Designing a helical minibinder against a Parabacteroides DUF6633 family protein

The site on this DUF6633 family protein from Parabacteroides posed a problem of mixed chemistry. Its largely helical surface set aromatic and aliphatic side chains beside amides and charges of both signs. A binder had to cover the oily parts while finding acceptable neighbors for the polar ones. All structures and effects on binding described here were computed, and are presumably reasonable guesses rather than measurements.

Target sequence: MERSFKGNAPSLALLGETYPDEQVNTWIIAQLMDLYKFAGVKEKPTFQQVLELSVMIRVEYYYLKASELLLFFFKLKTGEYGTFYGVVDPMVIMSALIEFKAYRKRQLEKYDREEQERQREKRYEKQDKNSVPFPDHLEFLKKIMESESS

Starting binder sequence: MSELEKIFEKYEEEFMEELERILEENKTNPELAKELEKEAKDQFDGLKELIYMIAEDYGLSEEEKLKLARKIMRGFMATNLDLIALIIKEDKEQ

Modelled complex:
Amino acid sequence: MERSFKGNAPSLALLGETYPDEQVNTWIIAQLMDLYKFAGVKEKPTFQQVLELSVMIRVEYYYLKASELLLFFFKLKTGEYGTFYGVVDPMVIMSALIEFKAYRKRQLEKYDREEQERQREKRYEKQDKNSVPFPDHLEFLKKIMESESS
Amino acid sequence: MSELEKIFEKYEEEFMEELERILEENKTNPELAKELEKEAKDQFDGLKELIYMIAEDYGLSEEEKLKLARKIMRGFMATNLDLIALIIKEDKEQ
């Protein structure tokens, strides 16, 4: 759970810098299709409806990490944002995202408080030169994309 | 078996083989590995349904279905394998 918010997964925006928008949308659509199957909808959505919803999510929530969006779908399937009655309405999904955003803000503030407390304790320990730089996952993704130019 | 189903099997098999290689190389926890494989299969089922949905909604010819399936499946593989590799790397670092 903390790794969903603090881990190295790229945001949807960073994915869009590495992959074409269609591939990012396709990944989101796969999550939506899994949700529709889980909810047991009787009337399947049209492709236009699913595509439009995926674009709304990608554009409105560009700052979410892929791991955070996966956590959102998990919470949605476990009923934390209500139950489905054989229909998955886009407005229900978008309303649940608003609640998830509020939850995310509370979790990030909680982790920031805990990190500030850890940093305060470290100041009493006379910190040394042994810090290791954090690897940049964006550079990792860029290198992979460039090596697959064929 | 239709040509479309052959494409589905080809890409799913290729993806699961590459996923298993990544899981073995990183000595991934067996419970996590099982969960990732299940999620991958569920997501592939979603992609198959997406392809059927587009084909039905737009009345695609057989050739158009095959082209669509290859493009969607290849794009999904590239994106999802990279995300899984990052998730496994984070878990290994504890």

The starting binder, 94 residues long, faced the target mainly with its second and third helices. The second lay along the target's Ala30, Met33 and Phe47, and the third met its Tyr19, Gln23 and Trp27. Each design was made from, and compared with, the best one so far, called the parent. All edits refer to binder positions.

The paired edits L36D/L50F, both in the second helix, were predicted to be helpful. Binder position 36 had no persistent contact as either leucine or aspartate. At position 50, leucine had rested on the target's Ile29 and Phe47, and phenylalanine also reached Met33 and Val50. Binder Asn80 gained packing against target Trp27, while binder Thr79 lost a hydrogen bond to target Gln23. The larger ring plausibly filled the hydrophobic patch better, although the edits were never separated. Both were carried forward.

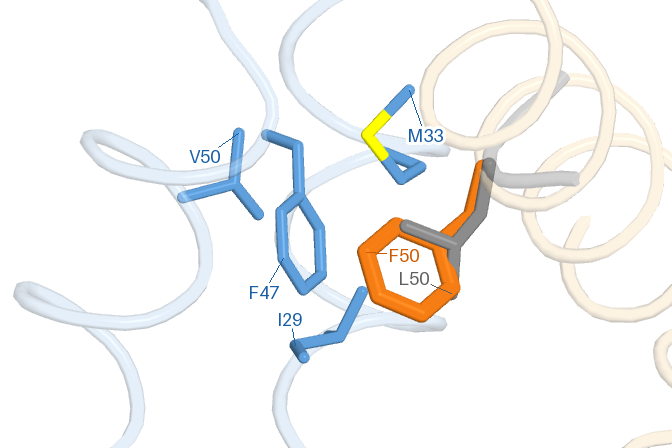
L50F beside the target's Ile29, Met33, Phe47 and Val50, with the old side chain in gray, the new one in orange and target residues in blue. Throughout, dashed lines are the polar contacts of just the one model drawn; a bond that most other predictions lack is treated as absent in the text.

E49R, a charge reversal in the second helix, was predicted to be harmless but no improvement. Glutamate had leaned on the target's Met33. Arginine kept that contact, hydrogen-bonded to the Met33 backbone and lay against target Lys37, which brought positive charges together. The added contacts and the repulsion may have cancelled out. The parent was unchanged.

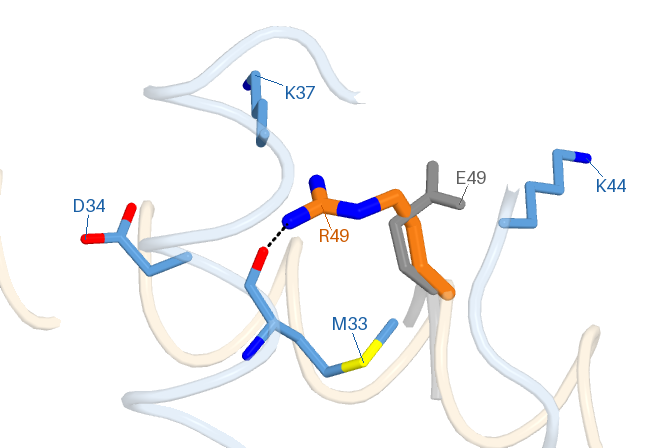
E49R with the target's Met33, Asp34, Lys37 and Lys44.

With M53A, further along that helix, the modelled interaction got weaker. Methionine had packed against the target's Met33, Thr46 and Phe47, whereas the alanine design could not be placed reliably on the target, so its contacts were uncertain. A methyl group probably could not fill the space occupied by the long, flexible side chain. Met53 stayed.

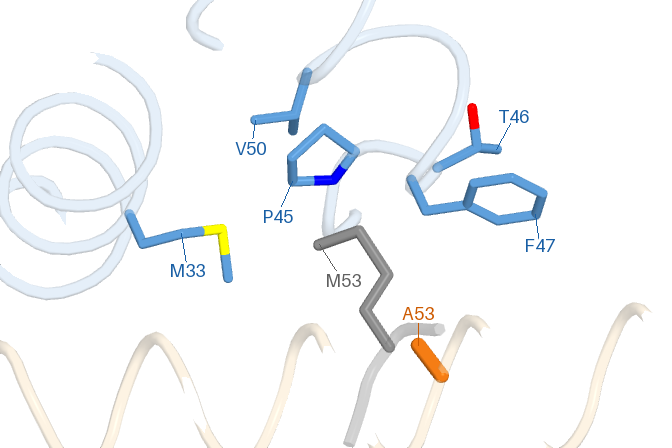
M53A among the target's Met33, Pro45, Thr46, Phe47 and Val50.

The calculation favored D42N, also in the second helix. Binder Asp42 had sat close to the target's Asp34, setting two negative charges side by side. Asparagine, similar in shape but neutral, only grazed Asp34, and binder Leu47 picked up a contact with target Thr26. Relief of repulsion was the likely reason for the gain, and this design became the parent.

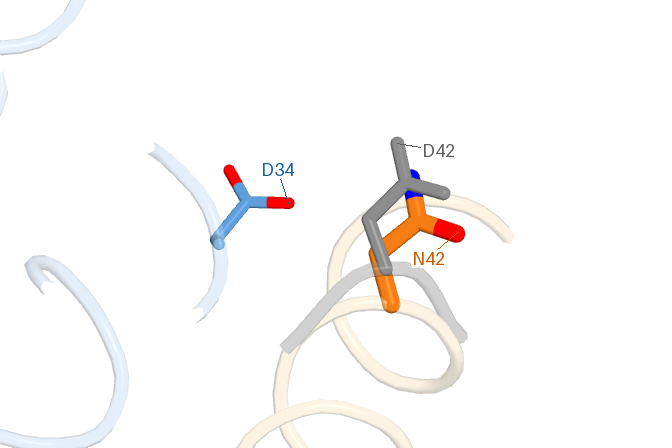
D42N next to the target's Asp34.

T79A, in the third helix, was predicted to be damaging. Both threonine and alanine packed against the target's Tyr19, so the position's own contacts explained little. Elsewhere, binder Phe76 came away from target Trp27, and binder Glu39 drew near the like-charged target Asp34. The branched threonine may have helped seat the helix against the aromatic residues, and it was retained.

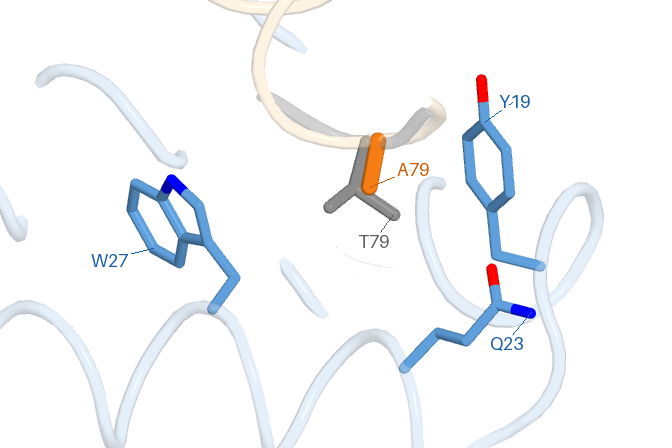
T79A with the target's Tyr19, Gln23 and Trp27.

The design carrying R21F/R74L/E90M was predicted to bind worse. Position 21, in the first helix, had no lasting target contact before or after. Arg74, in the third helix, had brushed the target's terminal Ser149 and Ser150, and leucine lost even that. In the binder's closing loop, Glu90 had lain against target Arg3 and Gly7, while methionine met Asn8 instead. The backbone hydrogen bond from binder Ala78 to target Tyr19 also disappeared. Trading charged residues for oily ones added little packing, but no single edit could be blamed, and none was kept.

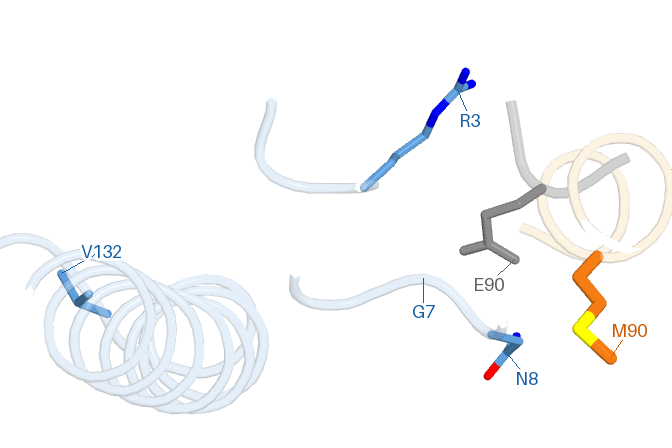
E90M near the target's Arg3, Gly7, Asn8 and Val132.

A78W/E90Q was disfavored by the calculation. In the third helix, tryptophan made only glancing contact with the target's Tyr19, where alanine had formed a backbone hydrogen bond. In the loop, glutamine touched target Arg3 and Gly7 just as glutamate had. The bulky ring seemed to find no pocket, and removing a negative charge near Arg3 might also have cost something. The parent remained in place.

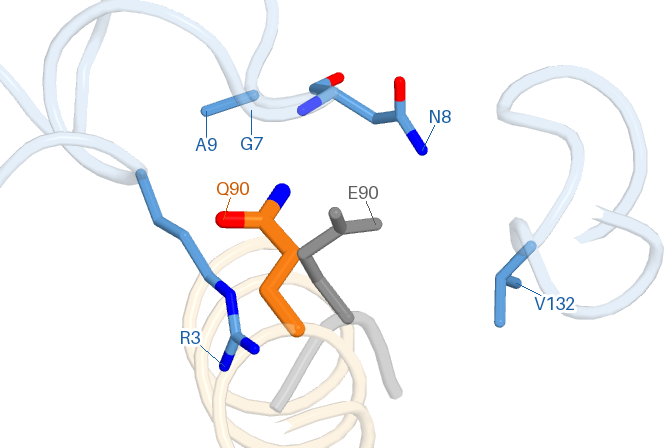
E90Q near the target's Arg3, Gly7, Asn8, Ala9 and Val132.

A78E was predicted to be advantageous. Glutamate also gave up alanine's backbone hydrogen bond, and only lightly touched the target's Tyr19 and Gln23. However, the backbone of binder Gly75 now hydrogen-bonded to Gln23. In the second helix, binder Leu47 left target Thr26 and binder Glu39 approached target Asp34. These mixed changes did not clearly explain the gain, though the third helix may have settled more comfortably beside Gln23. Glu78 was carried forward.

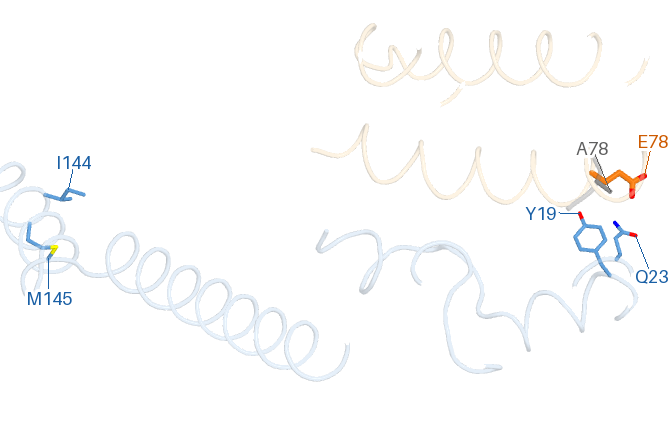
A78E with the target's Tyr19, Gln23, Ile144 and Met145.

The modelled interaction became far weaker with I54T/E78G/N80M. In the second helix, the smaller, more polar threonine still touched the target's Phe47, as isoleucine had. In the third, glycine kept only a faint contact with target Tyr19, and methionine packed on target Trp27 without asparagine's hydrogen bond. Binder Leu47 regained target Thr26, but Met53 lost Phe47, Phe76 lost Trp27, and Gly75 lost its bond to Gln23. Both helices thus appeared to loosen, perhaps partly because glycine destabilizes helices. The edits could not be judged individually, and all were dropped.

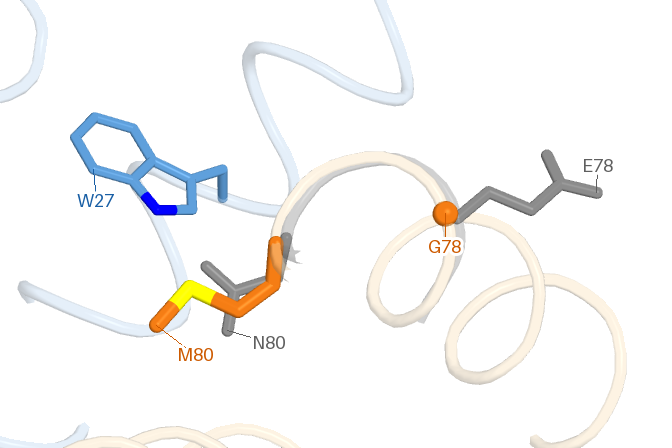
N80M and E78G with the target's Trp27, the old binder laid onto the new pose.

M53Y/E78Q was predicted to be very harmful. Binder Met53 had contacted the target's Met33, Pro45, Thr46 and Phe47. Tyrosine kept Met33 and Pro45 but reached toward Lys44, abandoning Thr46 and Phe47. Gln78 formed a hydrogen bond to target Gln23, which glutamate had only skimmed, and binder Glu39 moved away from both target Asp34 and its salt-bridge partner, target Lys77. Given the earlier alanine result, a rigid ring fitting poorly in methionine's space was the likelier cause, although this pair could not prove it. Neither edit was kept.

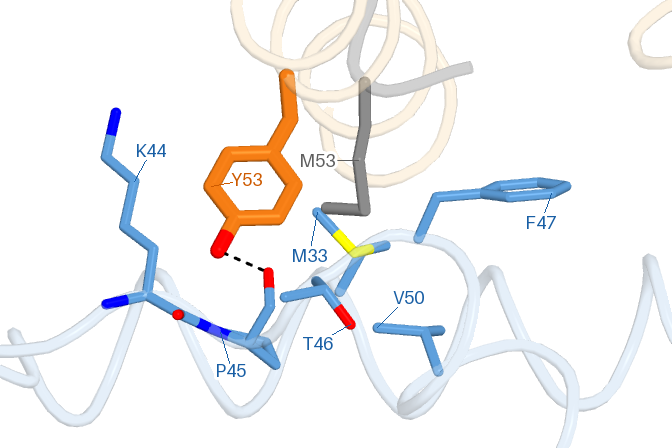
M53Y among the target's Met33, Lys44, Pro45, Thr46, Phe47 and Val50.

The calculation disfavored L47R, in the second helix. Leucine had covered the target's small, nonpolar Ala30, whereas arginine lay against Thr26. Nearby binder residues changed partners: Gln43 moved its hydrogen bond from target Gln31 to the Trp27 backbone, and Glu39 left target Asp34 and Lys77 to bond with Gln31. The new polar contacts apparently did not repay the lost hydrophobic one, and Leu47 stayed.

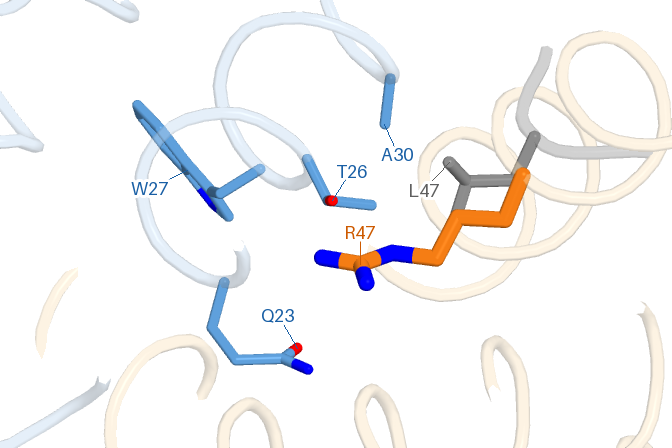
L47R with the target's Gln23, Thr26, Trp27 and Ala30.

For E49K, the prediction was worse binding. In this parent, binder Glu49 packed on the target's Met33 and formed a salt bridge with Lys44. Lysine lost both and put its positive charge near target Lys37. Arginine had faced the same repulsion in an earlier parent, but with added packing and a hydrogen bond, which may explain why it was tolerated. Glutamate was retained.

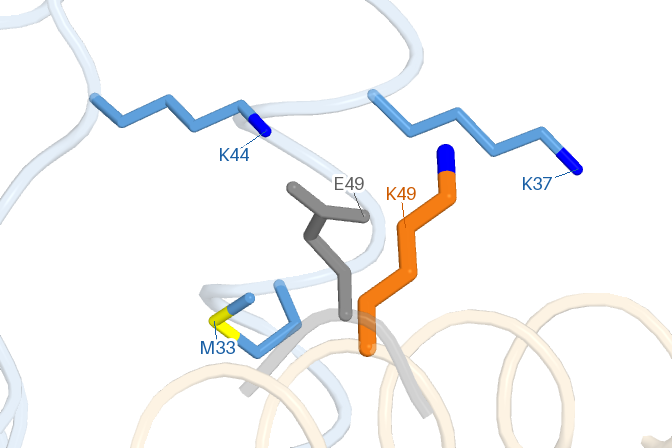
E49K with the target's Met33, Lys37 and Lys44.

D45G, in the second helix, was predicted to be harmful. Aspartate had formed a salt bridge with the target's Lys37, and glycine made no sustained contact. Binder Glu49 also slipped off target Met33, and binder Phe50 off target Val50. The lost charge pair and a more flexible helix could both have contributed. Asp45 stayed.

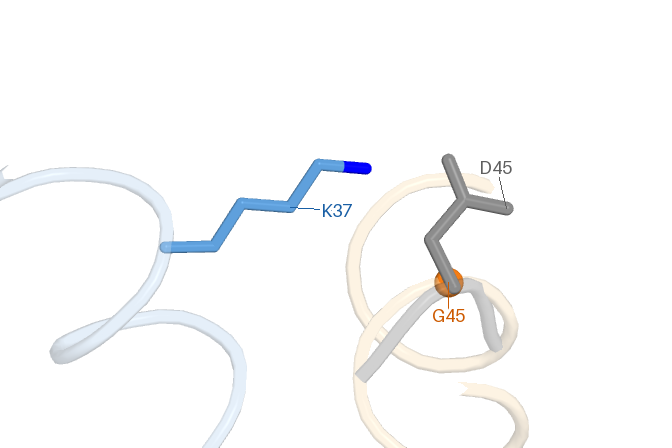
D45G opposite the target's Lys37.

E39Q, earlier in the same helix, made the modelled interaction stronger. Glutamate had formed a salt bridge with the target's Lys77 but also sat near its Asp34. Glutamine held no regular contact. Binder Leu47 gained target Thr26 and Ile29, and binder Glu78 packed against target Tyr19, although binder Asp57 lost its hydrogen bond to the backbone of target Phe47. As with D42N, removing an acid near Asp34 seemed to pay, here even at the price of a salt bridge. This design became the parent.

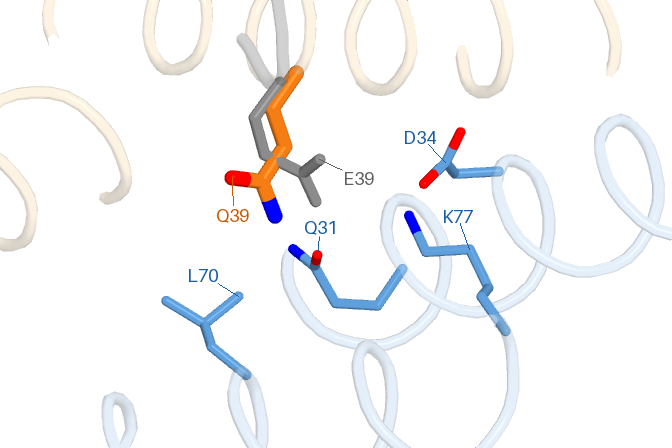
E39Q with the target's Gln31, Asp34, Leu70 and Lys77.

Q43A/D57E/L86G was predicted to bind better. In the second helix, Gln43 had packed against and hydrogen-bonded to the target's Gln31, while alanine just grazed Ala30 and Gln31. Binder Gln39 now bonded to Gln31 in its place. Asp57 had hardly reached target Phe47, but the longer glutamate packed against Thr46 and Phe47 and restored the bond to the Phe47 backbone. In the loop, glycine gave up leucine's slight contact with target Pro10. Binder Leu32 and Asp36 engaged target Arg3, through packing and a salt bridge respectively, while Leu47 lost Thr26 and Ile29, and Phe50 lost Met33. The longer reach at position 57 was a plausible benefit, but credit belonged to the set, which was kept.

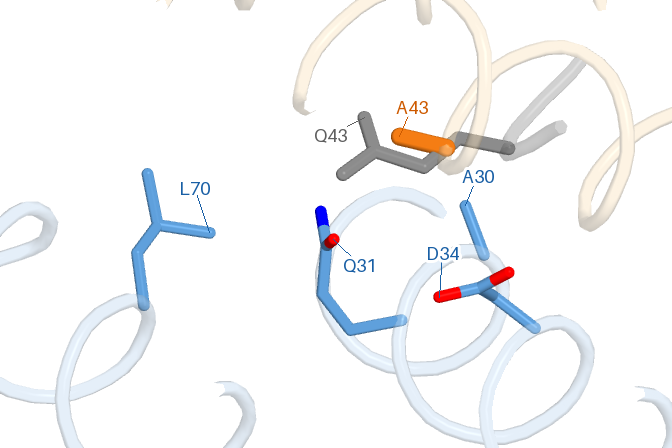
Q43A with the target's Ala30, Gln31, Asp34 and Leu70.

That design was the best overall, combining L36D/E39Q/D42N/Q43A/L50F/D57E/A78E/L86G. It was predicted to bind far better than the starting binder, and its interface was modelled with confidence.

Its sequence: MSELEKIFEKYEEEFMEELERILEENKTNPELAKEDEKQAKNAFDGLKEFIYMIAEEYGLSEEEKLKLARKIMRGFMETNLDLIAGIIKEDKEQ

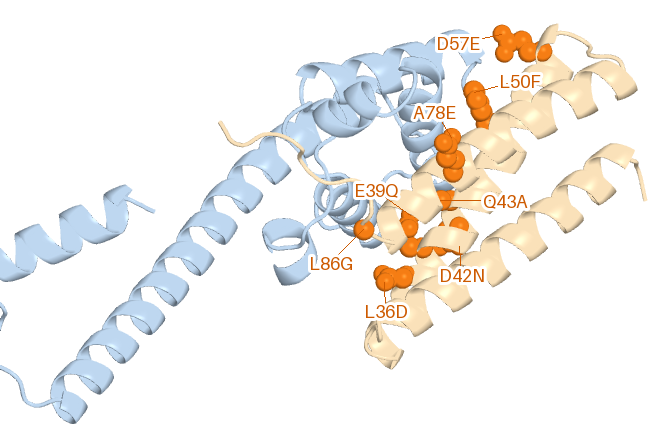
The whole final complex, with the target in pale blue, the binder in pale orange and the side chains that differ from the start as orange spheres.

The predictions favored a well-fitted hydrophobic face on the binder's second helix, with Leu47 over target Ala30 and Phe50, Met53, Ile54 and Tyr58 around target Phe47. Position 53 appeared to need a long, flexible, nonpolar side chain. The best design's third helix combined packing with hydrogen bonds: Phe76, Thr79, Asn80 and Leu83 met target Trp27, while Gly75, Glu78, Thr79 and Asp82 bonded to target Gln23 or Tyr19. Beyond it, binder Ile88 covered target Pro10, Leu14 and Tyr19.

Around these contacts, the calculation preferred neutral amides at binder positions 39 and 42, near target Asp34, and aspartate at 45, near target Lys37. Glutamate or arginine served at 49. Asp36, paired with target Arg3, and Glu57, reaching the Phe47 backbone, belonged to favored combinations but were never tested alone. The predictions argued against acids beside Asp34, arginine at 47, lysine at 49, glycine at 45 and alanine at 53 or 79, and, less certainly, against bulky rings at 53 or 78.